# Walking through an antibody interface with a DUF7793 protein

The surface covered by the antibody comprised a short loop, a helical stretch mixing hydrophobic and charged side chains, and a nearby strand. It belonged to the target, a DUF7793 domain-containing protein from Flavobacteriaceae.

Target sequence: MKAENAYASFEIKEGVLFFIYKEGIDIDLATARKIVSFRLNYQKGKKYPVLCNVNGIRSIDVNARRFLATEGSVLIKAVALVSDTPLSLILSEIFIKGNSPTVPARVCINEKEGMDYLSEFL

The binder was an antibody Fv, with its VH and VL chains each numbered sequentially.

Starting design: VH: EVQLVQSGAEVKKPGSSVKVSCKASGYTFTSGTISWVRQAPGQGLEWMGEIFLSNGNTYYAQKFQGRVTITADESTSTAYMELSSLRSEDTAVYYCARSKGWLSEPEYWGQGTLVTVSS VL: NFMLTQPHSVSESPGKTVTISCTRSSGDIEDLFVQWYQQRPGSAPTTVIYRDDERPSGVPDRFSGSIDSSSNSASLTISGLKTEDEADYYCQSIDESSIEVVFGGGTKLTVL

Here is the predicted structure of the unmutated complex.
Amino acid sequence: MKAENAYASFEIKEGVLFFIYKEGIDIDLATARKIVSFRLNYQKGKKYPVLCNVNGIRSIDVNARRFLATEGSVLIKAVALVSDTPLSLILSEIFIKGNSPTVPARVCINEKEGMDYLSEFL
Amino acid sequence: EVQLVQSGAEVKKPGSSVKVSCKASGYTFTSGTISWVRQAPGQGLEWMGEIFLSNGNTYYAQKFQGRVTITADESTSTAYMELSSLRSEDTAVYYCARSKGWLSEPEYWGQGTLVTVSS
Amino acid sequence: NFMLTQPHSVSESPGKTVTISCTRSSGDIEDLFVQWYQQRPGSAPTTVIYRDDERPSGVPDRFSGSIDSSSNSASLTISGLKTEDEADYYCQSIDESSIEVVFGGGTKLTVL
């Protein structure tokens, strides 16, 4: 049920995909493609709302942001970006504002707020 | 309905400290942030810092680093801002604000607390 | 470090439209969200626009926000001006380099 690679962990609970980036990760386009490929294999063709904990991200380049906001959103119903540090909040705002995500997206301060938002998409 | 109710006006001497409270009613402090913003007479708004309620972590504007302490008490749904080594330039109305992050999604503001620093 | 520059004052007649500008001195205004606050004399600020152009519940749709990347500025537009709109207005954004909240200097709106 829980899956993990060098970049993130994945778990489906209560119809929501919990996606947690590892601490200190730097994301370029090649890394973003690997992460999405692993997520798609884990989801086995089923769409989920995603609770995405981004506190572990140290950096994410422009091409990775563009990819994740568009092509990398396949099989995502909506995403809650759980961000509880100033850096993670800044990165989340830049992601949403600068890349116009193709799925509904919200910056959330914790898991509870994220689950409340995602309940609209179950 | 959520309200933020702040403690009353204070008159302080230079060199002393002040501690302003901000109590939530109709809402328990379990998530989001409480930010502190001040406004000197006839002047604009100035951010002092904030506390993330889920983890208790605090962040301060560099101007106030070392003089300001922000705390929260979940059991009383009250946040506090303490400013030490007061100067006449610290005379201002001090506001608390509840938001979902930095003031990027502000929800509620307290009524303000006037702190007057005079010799 | 950047500043958000607003006109000191603006005035306009009831029923007309006013636009208040907020210009970022360095870095790109479009990188982070801009909020707008209204403050009536003797009162706490209230949010009228957040995330560049969204209105909180209870704020009339005659309040709107926009971003102009070419002038590196945000704008608050108030149409159908009413006398109760007379207030100070502040823009606000985040300085990603210093990790601080930045307010504009404020604009006094007079409704004649």

Each mutant was built on the best design so far, called the template, and compared with it. All structures, and all judgements of whether binding rose, fell or held, were computed rather than measured.

## 1. VH Trp102Tyr + VL Phe33Tyr

The first mutant exchanged aromatic residues in CDR-H3 and CDR-L1. The starting design could not be placed reliably on the target, so neither original ring had known partners.

The variant was predicted to bind the target worse. Its placement was also uncertain, leaving no contacts to explain the loss and no way to separate the two substitutions.

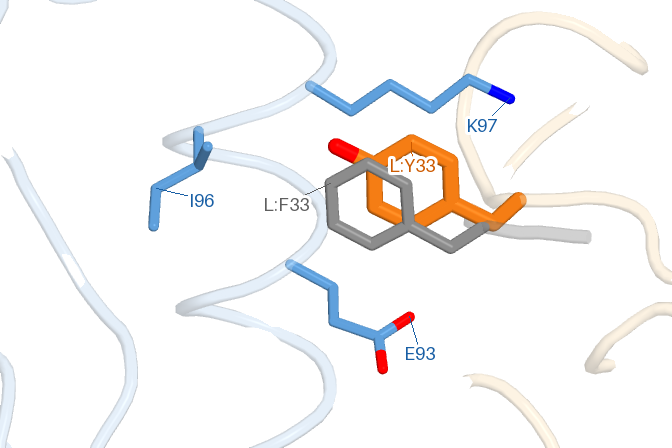
VL Phe33Tyr is shown with the old side chain in gray, the new one in orange, and target Glu93, Ile96 and Lys97 in blue. In every panel, a dashed line is a polar contact in that particular model; the text follows the consensus of the predictions, so the two can differ.

## 2. VL Ile94Trp

In CDR-L3, a bulky indole replaced VL Ile94, whose contacts were likewise unknown.

Scoring VL Ile94Trp suggested poorer predicted binding. No dependable complex emerged, so crowding by the larger ring was only a guess.

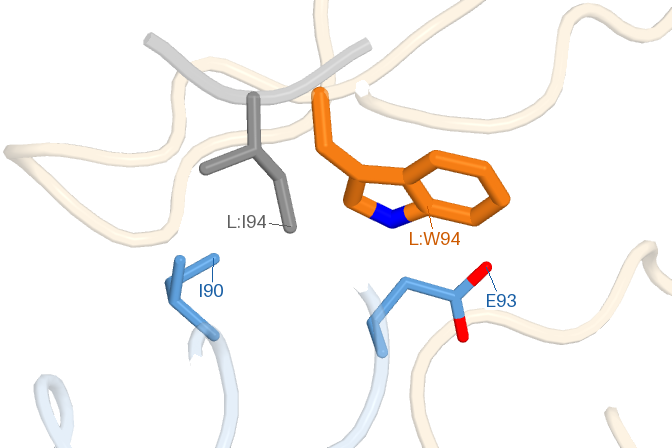
VL Ile94Trp is shown with target Ile90 and Glu93.

## 3. VH Phe52Lys

In CDR-H2, a flexible, positively charged lysine replaced VH Phe52, another residue without assignable partners.

With VH Phe52Lys, the design was predicted to be a far better binder than the template. The complex could now be modelled with confidence, and VH Lys52 formed a salt bridge with Asp84 in the target's loop. This pairing, impossible for phenylalanine, probably helped anchor the antibody in one orientation. The mutant became the template.

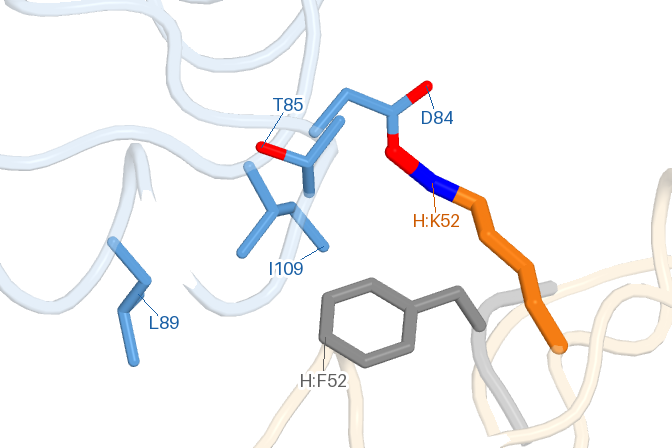
VH Phe52Lys is shown with target Asp84, Thr85, Leu89 and Ile109.

## 4. VL Arg51Glu + Asp95Gly

VL Arg51 in CDR-L2 hydrogen-bonded to the backbone of target Val107, while lying near the like charge of target Arg106. VL Asp95 in CDR-L3 only grazed target Ile90.

Should both substitutions be made, recognition of the target was expected to deteriorate sharply. Despite its complementary charge, VL Glu51 found no lasting partner, while VL Gly95 still brushed target Ile90. The lost hydrogen bond may have outweighed any relief from repulsion, but glycine could also have loosened CDR-L3.

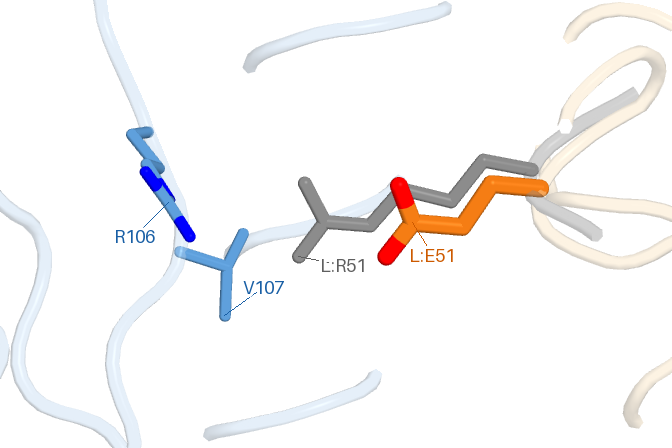
VL Arg51Glu is shown with target Arg106 and Val107.

## 5. VH Leu103Pro + VL Phe33Tyr

VH Leu103 in CDR-H3 rested against target Pro86, Leu89 and Ile90. VL Phe33 lay against target Glu93 and Lys97, with a backbone hydrogen bond to that glutamate.

For this variant, the interface was predicted to bind far worse, and the antibody lost its defined position. Proline restricts the backbone and lacks leucine's reach, so it may have disrupted the hydrophobic contact, although this pair alone could not establish that.

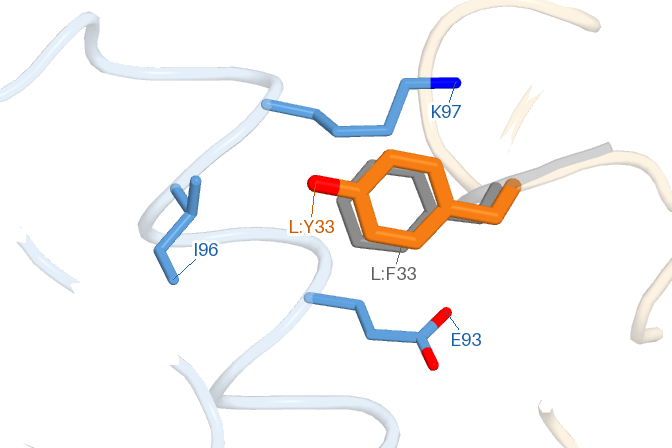
VL Phe33Tyr is shown with target Glu93, Ile96 and Lys97.

## 6. VL Phe33Tyr + Ile99Val

This mutant added a hydroxyl to VL Phe33, beside target Glu93 and Lys97, and shortened VL Ile99 in CDR-L3, which touched target Pro86, Leu87 and Ile90.

The computed outcome for engagement of the target was essentially no change. VL Tyr33 kept the old contacts, while VL Val99 lost only target Leu87, suggesting that this contact mattered little here. The template was retained.

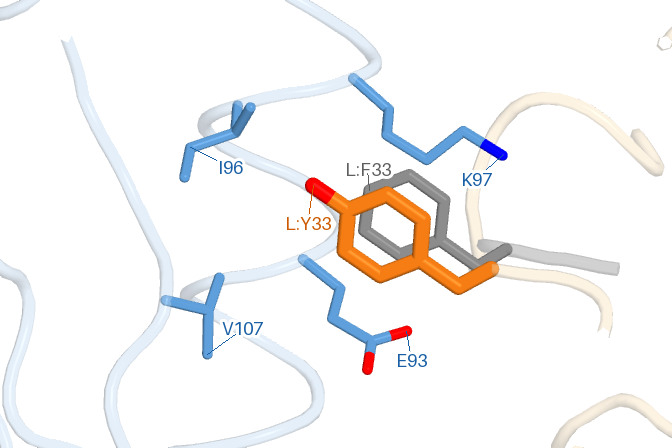
VL Phe33Tyr is shown with target Glu93, Ile96, Lys97 and Val107.

## 7. VL Phe33Tyr

The ring lying against target Glu93 and Lys97 was next changed alone.

The VL Phe33Tyr variant was predicted to bind about as well and was not adopted. Tyrosine preserved both the packing and the backbone hydrogen bond, so its hydroxyl seemed merely tolerated. This pointed to VH Leu103Pro as the likely cause of the loss in mutant 5.

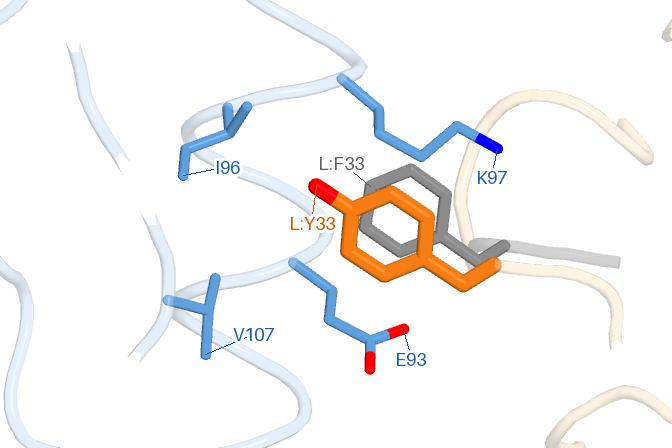
VL Phe33Tyr appears beside target Glu93, Ile96, Lys97 and Val107.

## 8. VL Leu32Phe

VL Leu32 in CDR-L1 nestled among target Ile90, Glu93 and Ile94 and made a backbone hydrogen bond to target Lys97.

Scoring VL Leu32Phe suggested much poorer predicted binding, and the complex no longer had a reliable arrangement. Both side chains are hydrophobic, so shape was the likelier problem: a broad, rigid ring may not have fitted against the helix where leucine did.

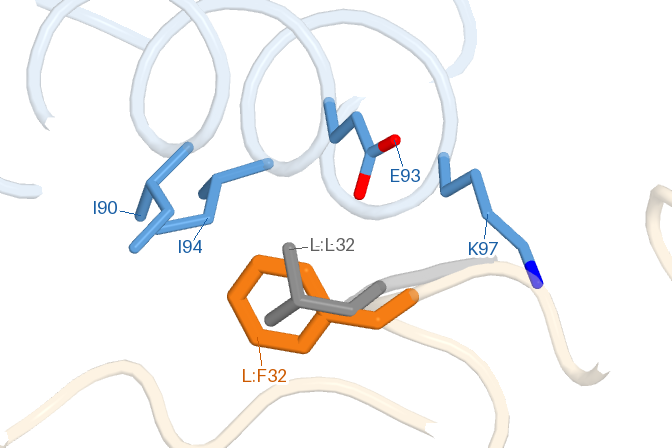
VL Leu32Phe is shown with target Ile90, Glu93, Ile94 and Lys97.

## 9. VH Leu103Met

Unbranched methionine replaced the leucine that covered target Pro86, Leu89 and Ile90.

VH Leu103Met left the binder likely on par with the template, which was kept. Methionine touched only target Pro86. Its flexibility and hydrophobicity may have sufficed, but the contacts did not explain why reduced packing carried no clear cost.

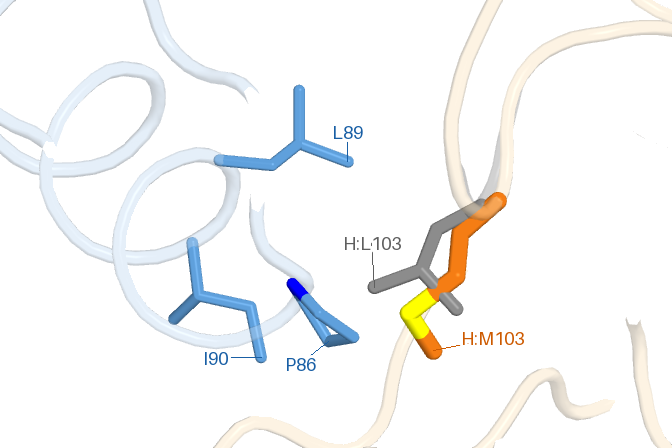
VH Leu103Met is shown with target Pro86, Leu89 and Ile90.

## 10. VL Glu30Leu + Asp52Glu

Both original residues engaged target Lys97, VL Glu30 in CDR-L1 through a backbone hydrogen bond and VL Asp52 in CDR-L2 through a salt bridge.

With this pair in place, recognition was expected to deteriorate. Both interactions survived, but neighbouring contacts shifted. VL Arg51 left target Arg106 and Val107 for a salt bridge with target Glu93, and VL Phe33 lost its backbone hydrogen bond to that glutamate. The rearrangement possibly cost more than the new salt bridge returned, though neither substitution could be singled out.

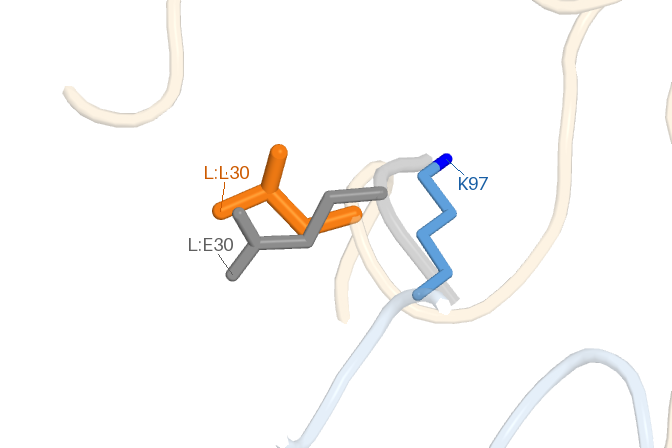
VL Glu30Leu is shown with target Lys97.

## 11. VH Tyr59Phe

This substitution removed the hydroxyl from VH Tyr59 in CDR-H2, which leaned on target Pro86.

For the VH Tyr59Phe variant, the modelled interface bound much as before, and the template stayed. Phenylalanine met the same proline, suggesting that the ring supplied the useful contact.

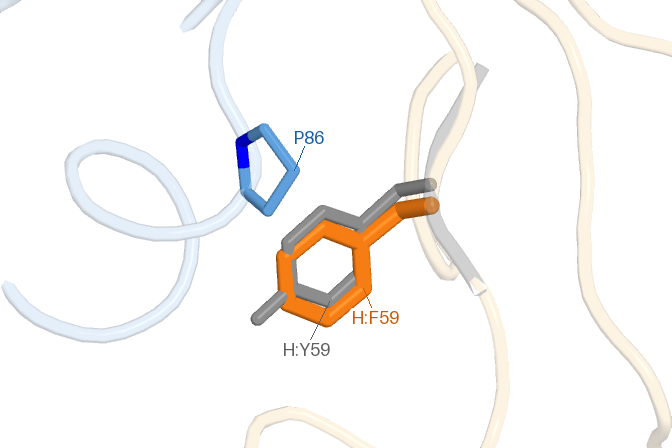
VH Tyr59Phe is shown with target Pro86.

## 12. VL Glu30Gly + Phe33Tyr

In CDR-L1, VL Glu30 made a backbone hydrogen bond to target Lys97. VL Phe33 made one to target Glu93 and lay against both target residues.

The predicted outcome for engagement of the target was an improvement, and both substitutions entered the template. Because tyrosine alone had been neutral in mutant 7, glycine probably made the difference, at least alongside tyrosine. The contacts were unchanged and offered no explanation, though glycine may have relaxed the loop or removed an unhelpful charge.

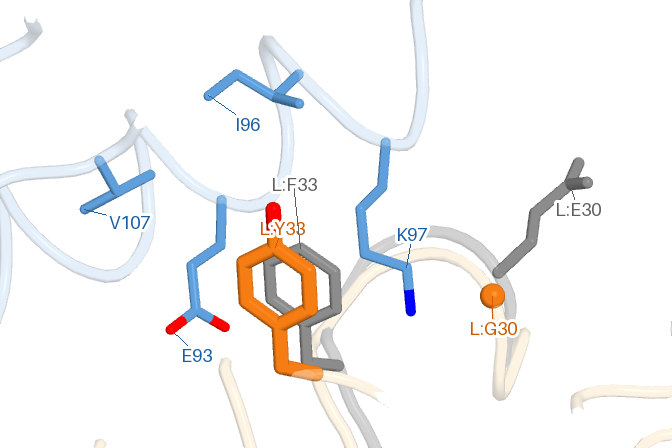
VL Glu30Gly + Phe33Tyr is shown with target Glu93, Ile96, Lys97 and Val107.

## 13. VL Gly30Glu + Leu32Phe

VL Gly30 and Leu32 both made backbone hydrogen bonds to target Lys97, and the leucine also touched target Ile90, Glu93 and Ile94.

The variant was predicted to bind far worse and could not be positioned with confidence. Restoring glutamate alone would simply have recreated mutant 7, so phenylalanine probably caused most of the damage, consistent with mutant 8.

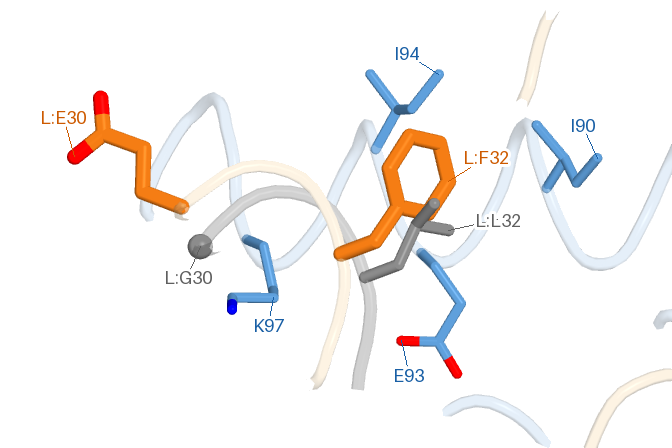
VL Gly30Glu + Leu32Phe is shown with target Ile90, Glu93, Ile94 and Lys97.

## 14. VL Ile94Leu

VL Ile94 sat against target Ile90. Leucine kept its size but moved the branch one carbon farther from the backbone.

Scoring VL Ile94Leu suggested better predicted binding, and the mutant became the template. VL Leu94 still touched target Ile90. Nearby, VL Glu96 gained contact with target Ile94, VL Ile99 traded target Ile90 for Leu87, and VL Gly30 lost its hydrogen bond to target Lys97. The altered branching plausibly let CDR-L3 settle more comfortably on the helix.

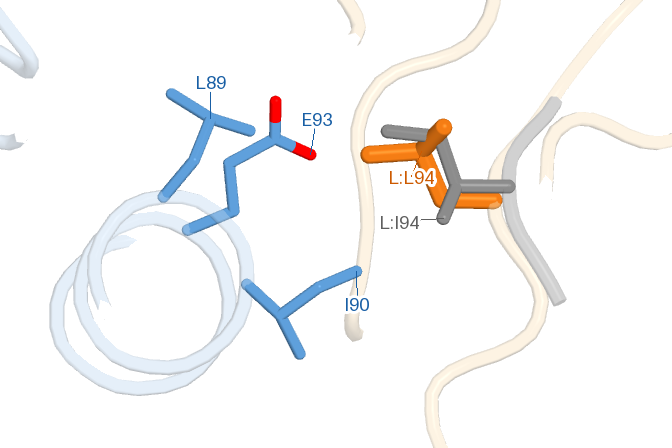
VL Ile94Leu is shown with target Leu89, Ile90 and Glu93.

## 15. VH Leu103Ile

The opposite exchange was made at VH Leu103, which contacted target Pro86, Leu89 and Ile90.

With VH Leu103Ile, the design was predicted to be a poorer binder than the template. Isoleucine reached the same residues, so contacts alone gave no reason. Since methionine had been tolerated and proline apparently had not, this position may have disfavored bulk or constraint next to the backbone.

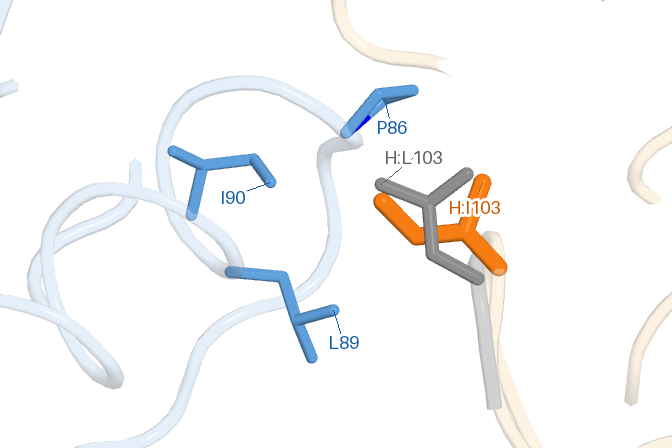
VH Leu103Ile is shown with target Pro86, Leu89 and Ile90.

## 16. VL Leu94Val

Shorter, beta-branched valine replaced the VL leucine resting on target Ile90.

Should VL Leu94Val be made, recognition was expected to deteriorate. Valine still touched target Ile90, VL Ile99 regained that residue, and VL Gly30 recovered its bond to target Lys97. However, VH Lys100 lost contact with target Ile109, VL Arg51 its hydrogen bond to target Val107, and VL Glu54 its salt bridge with target Arg106. The smaller side chain may have tilted the antibody away from the strand.

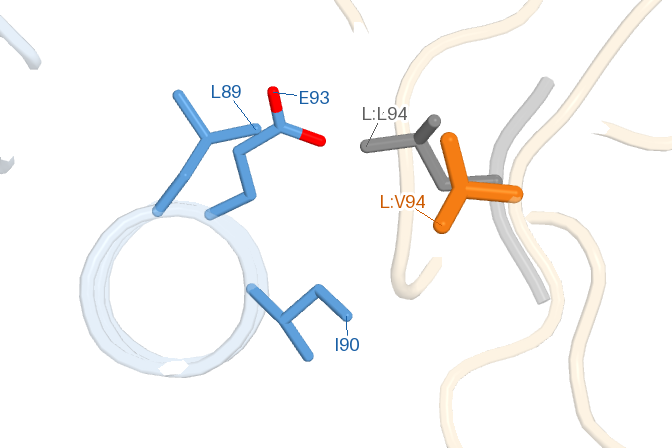
VL Leu94Val is shown with target Leu89, Ile90 and Glu93.

## The final design and what the target wanted

The best design was mutant 14, carrying VH Phe52Lys and VL Glu30Gly + Phe33Tyr + Ile94Leu. Its interface was confidently modelled, and it was predicted to bind far better than the start.

Final design: VH: EVQLVQSGAEVKKPGSSVKVSCKASGYTFTSGTISWVRQAPGQGLEWMGEIKLSNGNTYYAQKFQGRVTITADESTSTAYMELSSLRSEDTAVYYCARSKGWLSEPEYWGQGTLVTVSS VL: NFMLTQPHSVSESPGKTVTISCTRSSGDIGDLYVQWYQQRPGSAPTTVIYRDDERPSGVPDRFSGSIDSSSNSASLTISGLKTEDEADYYCQSLDESSIEVVFGGGTKLTVL

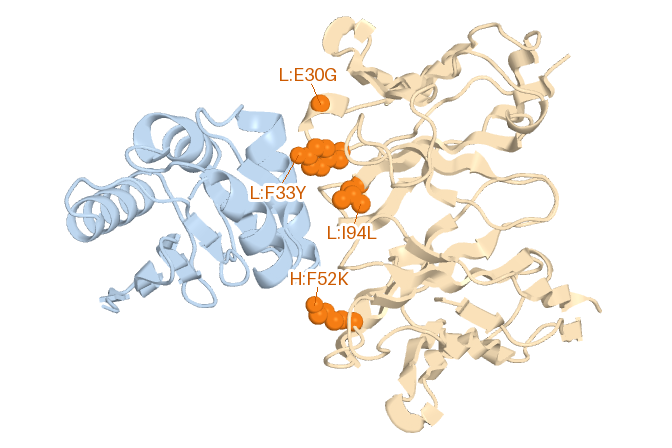
The final complex is shown with the target in pale blue, the binder in pale orange, and side chains differing from the start as orange spheres.

The predictions favored a hydrophobic centre flanked by charge pairs. At the target's loop, they favored lysine at VH 52 opposite Asp84, with VH Trp102 covering target Asp84 to Pro86 and either tyrosine or phenylalanine at VH 59. Around target Ile90, they favored leucine at VL 32, VL 94 and VH 103, with methionine tolerated at the last.

Near target Glu93 and Lys97, either phenylalanine or tyrosine served at VL 33, glycine was favored at VL 30 alongside the tyrosine, and VL Asp52 supplied a salt bridge. VL Arg51 and Glu54 held the target's strand, and every mutant that specifically lost the arginine's bond to target Val107 fared worse.

The predictions argued against large rings at VL 32 or VL 94, beta-branched residues at VL 94 or VH 103, and probably proline at VH 103. Against this helix, they favored side chains of the appropriate shape over hydrophobicity alone.